Scientist: The target is a STAS domain-containing protein from Georgenia: MARAQEAGWVSVLASETATRLVLTGELDEAVIHDLRAAVDAAARRALPTEIDARNVTFMDSSSVAALTRLAARLSTRPRLIEPPELLRFLLDVTKLDEAMDVVEQDPGFVGEPLHRKPDVTPA

The starting design is a 78-residue minibinder: SRIELERRTFAEGNVVVVLTVYRMADGSFEFHFIVNAKTEDLEEIRPVLEAAVDRGREIARAVDPPPPIEIFIKIYFN

Here is the predicted structure of the unmutated complex.
């Protein structure tokens, strides 16, 4: 059955204790640069990392590879939140799920986007 | 640069999987899986893809010490 495709996008949320990647829509060549940048940002923060995949409608092989590379760079296993059936299937069949913890229910996240402009900080 | 070590086809029913195994210049492996499926039932795809994954991992296990492995999968639903 054909479905309408949604343009993909990636955002990074940060708190003092954690990082969250939010993935939405079709993740393919159109957004791979943004995904790799987000992966690099999360890896450099070196904090517990969550990957919110609930709104992913498609993910190509290079996008999956970027996530597995992130998992290899982190000291703790990232949490993959509400992944769609196809992503769960691919991770299970390839045994890449050993690098991540799948979470079926979002515990919530309180943090800010990383790409905020610098502001004058009050003393 | 990369070297293709193997390309093998796994097929059953409505599913064809082509595995290509590359040895990368840094000594790591890349496994590339192209899946063509005349079904959207993931459980029909599973055994064919699992057989291909098992073959790729068999090739990598023959190397000591075990090198890193990166996996790429593209699925075409028909």
């Amino acid at each position: 059955m054909a479905r309408a495709q949604e343009a993909g996008w990636v955002s990074v949320l940060a708190s003092e204790t954690a990082t969250r990647l939010v993935l939405t829509g079709e993740l393919d060549e159109a957004v791979i640069h943004d995904l790799r940048a987000a992966v690099d940002a999360a890896a450099r923060r070196a904090l517990p990392t969550e990957i919110d995949a609930r709104n992913v409608t498609f993910m190509d092989s290079s996008s999956v590879a970027a996530l597995t590379r992130l998992a290899a760079r982190l000291s703790t296993r990232p949490r993959l939140i509400e992944p769609p059936e196809l992503l769960r299937f691919l991770l299970d069949v390839t045994k890449l799920d050993e690098a991540m913890d799948v979470v079926e229910q979002d515990p919530g996240f309180v943090g800010e986007p990383l790409h905020r402009k610098p502001d004058v900080t009050p003393a | 640069s990369r070297i293709e070590l193997e390309r093998r086809t796994f097929a059953e029913g409505n599913v064809v999987v082509v595995l290509t195994v590359y040895r990368m210049a840094d000594g790591s492996f890349e496994f590339h899986f192209i899946v063509n499926a005349k079904t959207e039932d993931l459980e029909e795809i599973r055994p064919v893809l699992e057989a291909a994954v098992d073959r790729g991992r068999e090739i990598a296990r023959a190397v000591d010490p075990p090198p890193p492995i990166e996996i790429f999968i593209k699925i075409y639903f028909n």

Where do they meet?

Colleague: All structures and binding effects here come from a model that predicts and scores interfaces, not from measurement. The binder's helix lays L42, I45, R46 and L49 against target F89, and R46 forms a salt bridge with target D92. The binder's fourth strand, from E70 to I73, reaches target S61, R69, L90 and T94.

Scientist: How does the first round, I45M/V53P/F72L, fare?

Colleague: I45 rests on target F89, V53 grazes V93 and T94, and F72 meets S61. The variant ranks far worse, with no reliable placement on the target. Proline may disrupt the helix, though its effect isn't isolated.

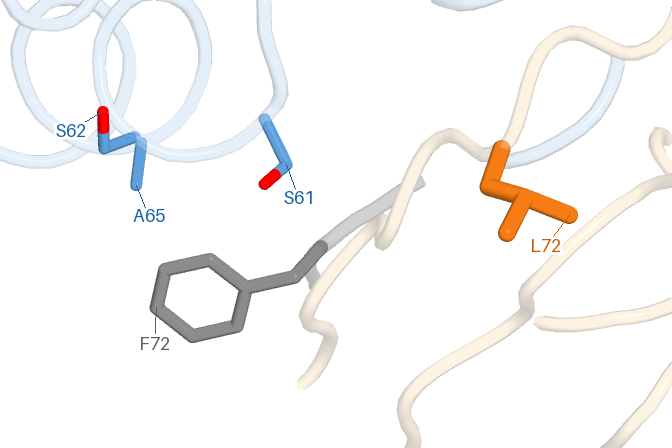
F72L overlaid on the earlier pose near target S61, S62 and A65, with the old side chain gray, the new one orange and target residues blue. In every panel, a dashed line is a polar contact in that particular model; the text follows the consensus of the predictions, so the two can differ.

Scientist: What about E40D/F72Y/I73Y, again from the start?

Colleague: E40 is a loop residue without a steady contact, while F72 touches target S61 and I73 touches L90. This is expected to be a stronger binder and becomes the parent sequence. D40 stays out of contact and Y72 keeps S61. Y73 lies against target D60, S61 and L90, and hydrogen-bonds to the M59 backbone and, through its own backbone, to S61. Binder I75 and F77 also reach target L90 and L86, respectively. Y73 plausibly helps by combining a broad ring with a hydroxyl, but the substitutions share the credit.

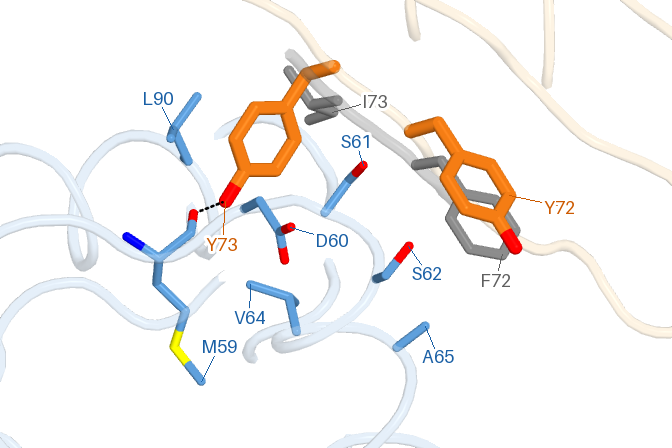
I73Y and F72Y beside target M59, D60, S61 and L90.

Scientist: And V53L/E70D/Y73I on that parent sequence?

Colleague: V53 now touches target T94, E70 pairs with R69, and Y73 spans M59 to S61 and L90. The combination ranks worse and is dropped. L53 contacts V93 instead, and D70 keeps the salt bridge. I73 retains L90 and backbone bonding to S61 but loses M59 and D60, while binder I75 leaves L90. Those losses may explain the decline.

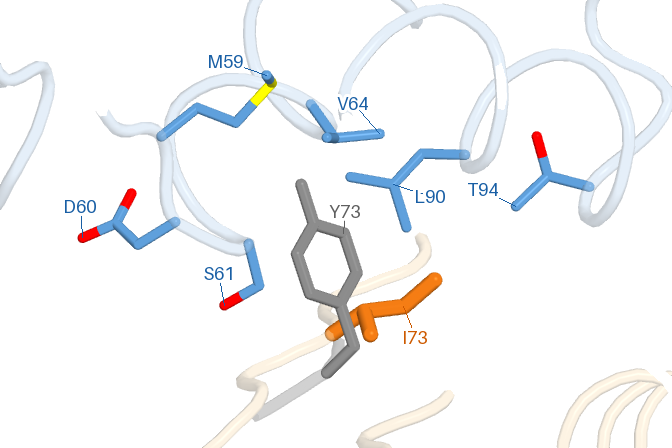
Y73I near target M59, D60, S61 and L90.

Scientist: What happens with L42F/R46A/F77L?

Colleague: L42 sits against target E85, L86 and F89. R46 touches F89 and V93 while pairing with D92, and F77 meets L86. The set is computed to be highly unfavorable, leaving the binder's position uncertain. Alanine supplies neither arginine's charge nor its reach, which may contribute.

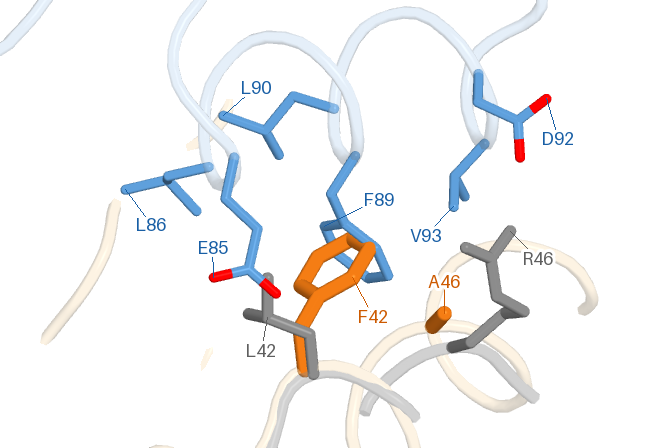
L42F and R46A overlaid on the earlier pose near target E85, L86, F89 and D92.

Scientist: How about R46E/R57H?

Colleague: R46 pairs with target D92, while R57, farther along the helix, hydrogen-bonds to the T94 backbone and touches K95. The pair is predicted to weaken binding greatly, and no dependable complex emerges. Glutamate would replace attraction to D92 with likely repulsion, although R57H could matter too.

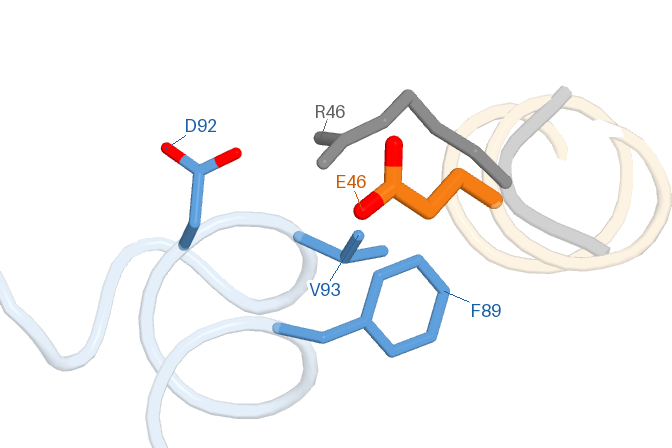
R46E superimposed on the earlier pose beside target F89, D92 and V93.

Scientist: What does R46A/E50L/Y73L do?

Colleague: R46 and E50 both touch target V93, with R46 also bridging to D92, and Y73 bonds to M59. This variant is far inferior by the score and cannot be placed reliably. Removing polar contacts from helix and strand together is a plausible cause.

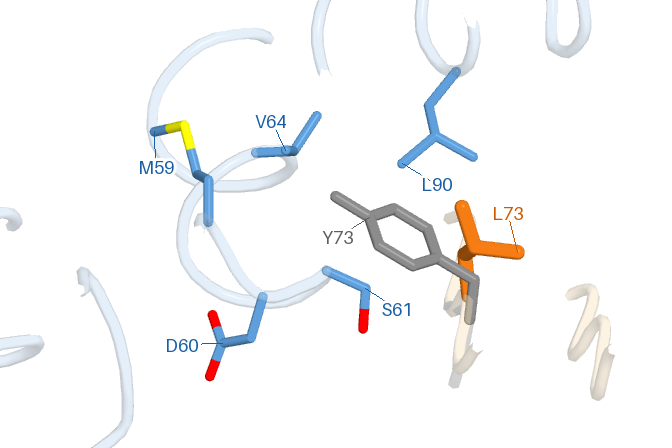
Y73L overlaid on the earlier pose near target M59, S61 and L90.

Scientist: And V53A/Y72L/F77N?

Colleague: Those residues contact target T94, S61 and L86, respectively. The round ranks far worse, without a settled binding position. All three side chains shrink and two aromatic rings disappear, so lost packing may be responsible.

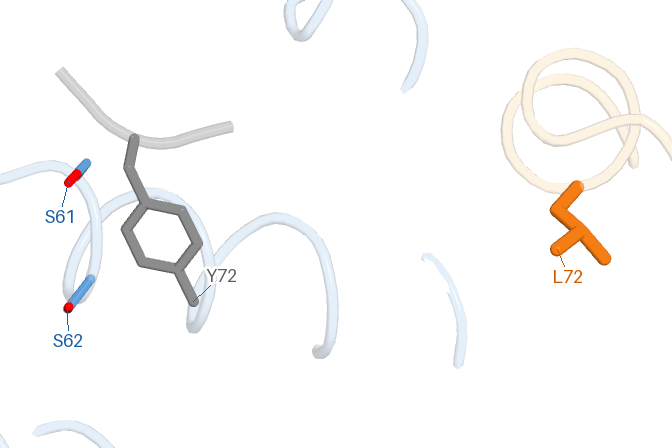
Y72L laid onto the earlier pose beside target S61 and S62.

Scientist: Where does R46M/E50Q/E70D land?

Colleague: R46 and E70 form salt bridges with target D92 and R69, and E50 touches V93. It is expected to be a much weaker binder, with uncertain geometry. Methionine is long but uncharged, and D70 keeps its bridge in round three, so suspicion falls on R46M, without proof.

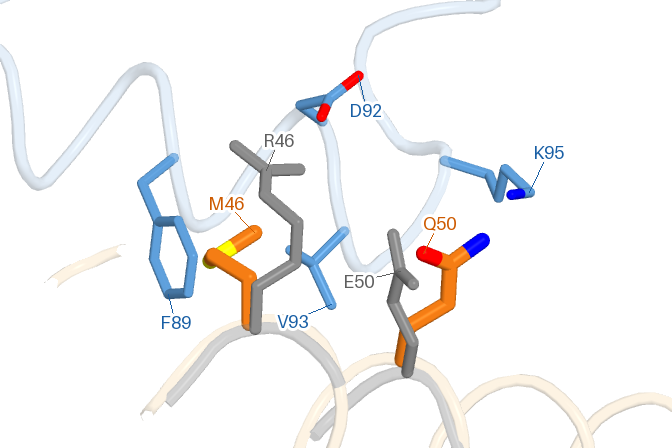
R46M and E50Q overlaid on the earlier pose near target F89, D92, V93 and K95.

Scientist: What about R46A/Y73H?

Colleague: R46 engages target F89, D92 and V93, and Y73 lies along M59 to S61. The result is computed to be strongly unfavorable, and its contacts can't be trusted. Histidine is aromatic but may fall short of the M59 backbone, while alanine cannot pair with D92.

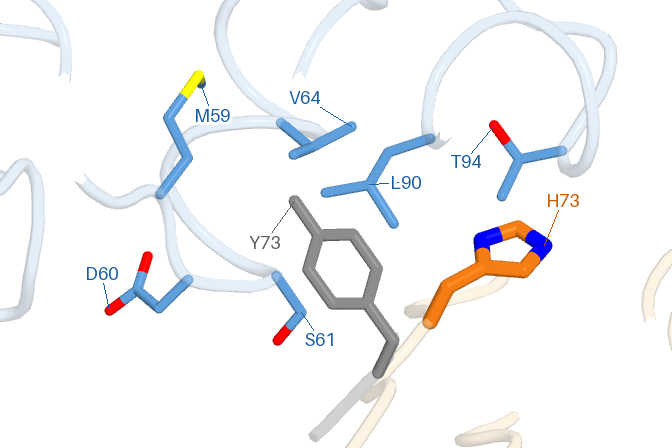
Y73H with target M59, D60, S61 and L90.

Scientist: How does R46N/E50K/Y73I compare?

Colleague: The original partners include target D92 for R46, V93 for E50 and M59 for Y73. It ranks far worse than the parent sequence, with no convincing arrangement. A lysine one helical turn away apparently cannot make up for losing both arginine and tyrosine.

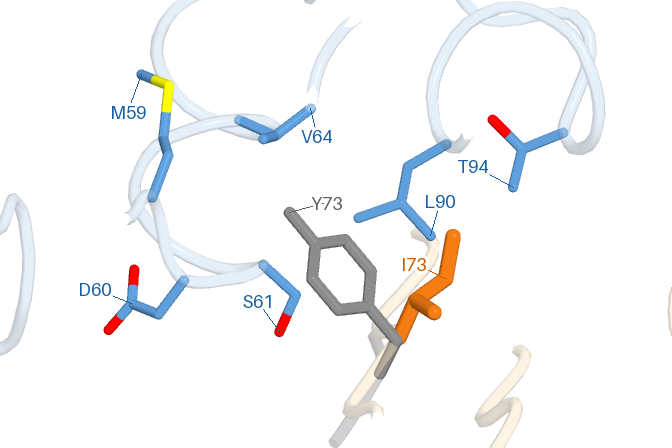
Y73I superimposed on the earlier pose near target M59, S61 and L90.

Scientist: And L42D/R46W/E50R?

Colleague: L42 touches target E85, L86 and F89, R46 pairs with D92, and E50 meets V93. These substitutions are predicted to weaken binding sharply, leaving the pose unresolved. Aspartate would put negative charge beside E85 and a hydrophobic patch, probably compounding the lost salt bridge.

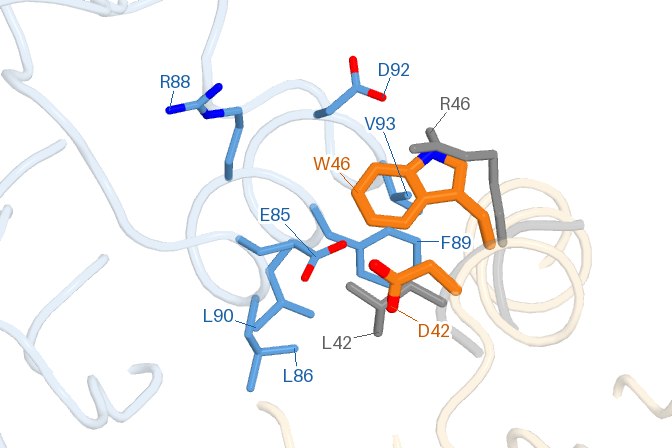
R46W and L42D overlaid on the earlier pose near target E85, L86, F89 and D92.

Scientist: What comes of R46L/E50P/Y72W?

Colleague: R46 bridges to target D92, E50 rests on V93, and Y72 on S61. The variant is markedly inferior by the score and has no trustworthy placement. Leucine removes the charge and proline may distort the helix, obscuring any effect of tryptophan.

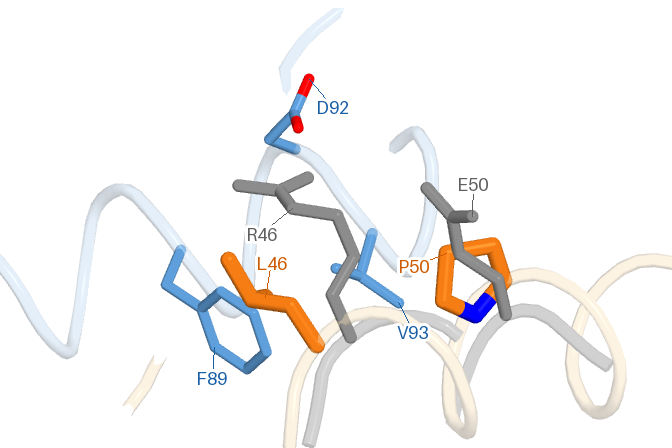
R46L and E50P laid onto the earlier pose beside target F89, D92 and V93.

Scientist: How about I45V/E70A/Y73E?

Colleague: I45 touches target F89, E70 pairs with R69, and Y73 covers D60, S61 and L90. This ranks far worse, and the modelled complex is unreliable. Likely costs include the missing R69 bridge and an acidic side chain replacing the ring beside D60. The parent sequence remains that of round two.

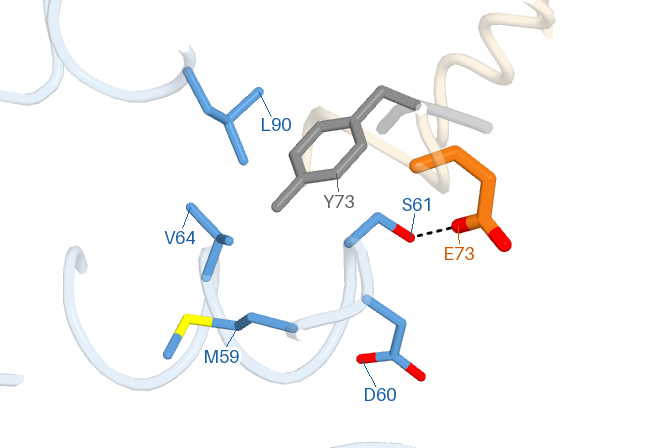
Y73E with target M59, D60, S61 and L90.

Scientist: What does L49W/R57Y do?

Colleague: L49 lies against target F89 and V93, while R57 bonds to the T94 backbone and touches K95. The pair is computed to be favorable and is carried forward. W49 spans F89, L90, V93 and T94, and Y57 keeps K95 without the T94 bond. Binder V53 now touches K95, and D54 forms a salt bridge with it. Binder I75 moves from target L90 to F58, while E50 leaves V93 and F77 leaves L86. Tryptophan probably covers the hydrophobic patch more fully, though no variant separates it from Y57.

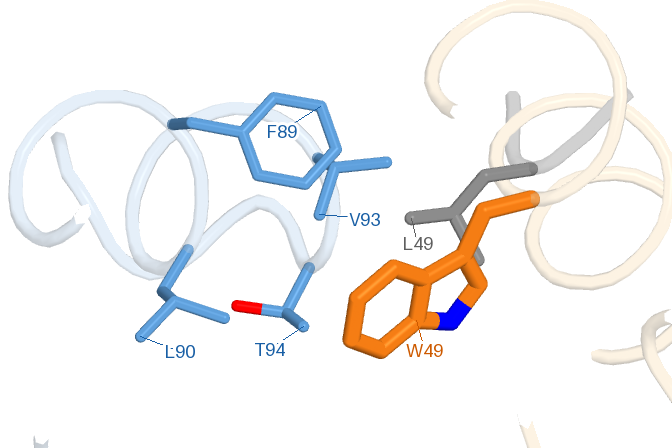
L49W against target F89, L90, V93 and T94.

Scientist: And L42H/D54G?

Colleague: L42 contacts target E85, L86 and F89, and D54 pairs with K95. This is expected to be a much weaker binder, so the parent sequence stands. The pose shifts, with H42 hydrogen-bonding to E85 and touching R88 and F89, and G54 making no steady contact. Binder A37, D40 and K74 reach target L86, E85 and F58, respectively, and E50 is no longer close to like-charged D92. However, W49 loses T94 and V53 loses K95. Histidine may suit the hydrophobic patch poorly, and glycine may loosen the helix.

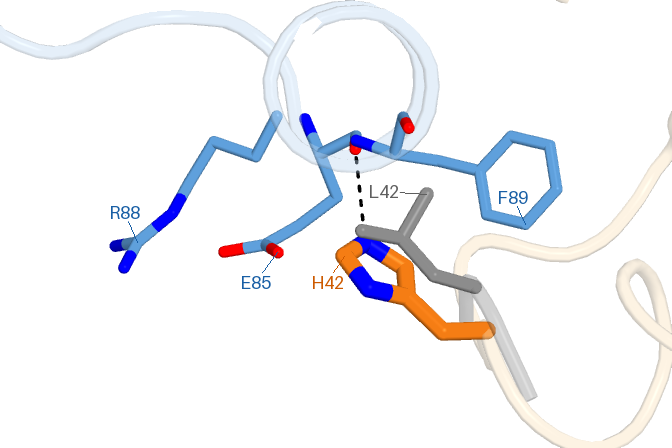
L42H near target E85, R88 and F89, with the old binder laid onto the new pose.

Scientist: What about V16S/F33N/I34T?

Colleague: V16 is on the binder's second strand and F33 and I34 on its third, none in steady contact with the target. The variant is superior by the score and becomes the parent sequence. The new polar residues make no steady target contact either, and the W49 contact with target T94 and the D54 bridge to K95 disappear. The contacts don't explain this gain.

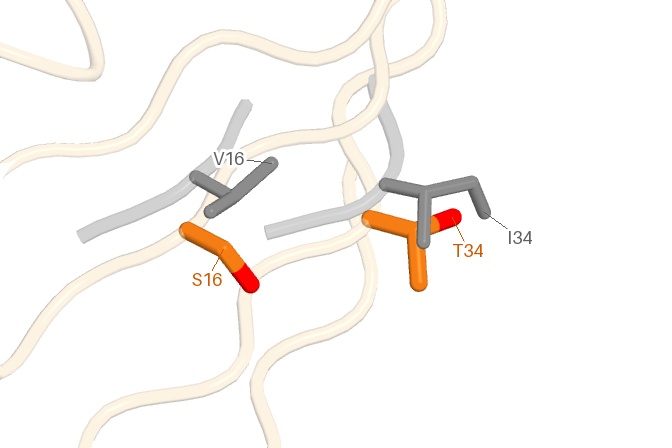
V16S and I34T, with no target residue close enough to draw.

Scientist: Which design is best overall?

Colleague: That one, carrying V16S/F33N/I34T/E40D/L49W/R57Y/F72Y/I73Y. It ranks far better than the start and has a confidently predicted interface: SRIELERRTFAEGNVSVVLTVYRMADGSFEFHNTVNAKTDDLEEIRPVWEAAVDRGYEIARAVDPPPPIEIYYKIYFN

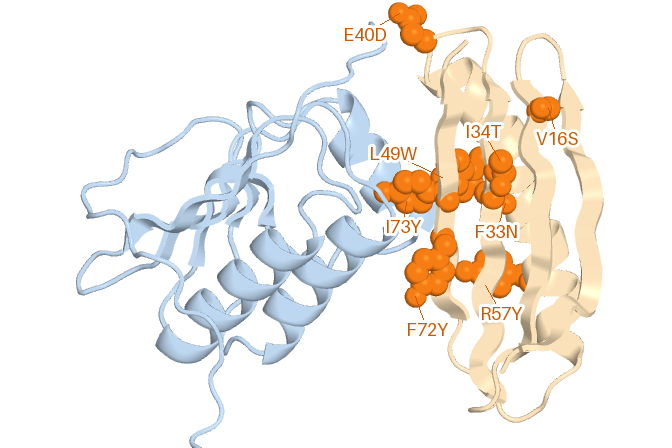
The final complex, with the target pale blue, the binder pale orange and side chains that differ from the start as orange spheres.

Scientist: So what does this target want from a binder?

Colleague: The predictions favor a hydrophobic helix face around target F89, with leucine at 42, isoleucine at 45 and a large aromatic, W49, extending to L90 and V93. Beside it, they favor positive R46 opposite target D92. Every round replacing that arginine ranks far worse, though always with other substitutions present.

On the strand, they favor tyrosine at 73, which packs against target L90 and hydrogen-bonds to the M59 backbone. Around it, acidic E70 pairs with target R69, aromatic Y72 meets S61, and hydrophobic I71 and I75 cover T94 and F58. The salt bridge to target K95 appears dispensable.

The predictions argue against replacing R46 or Y73, putting polar residues at 42, or introducing proline or glycine into the helix, with each caution inferred from combined substitutions.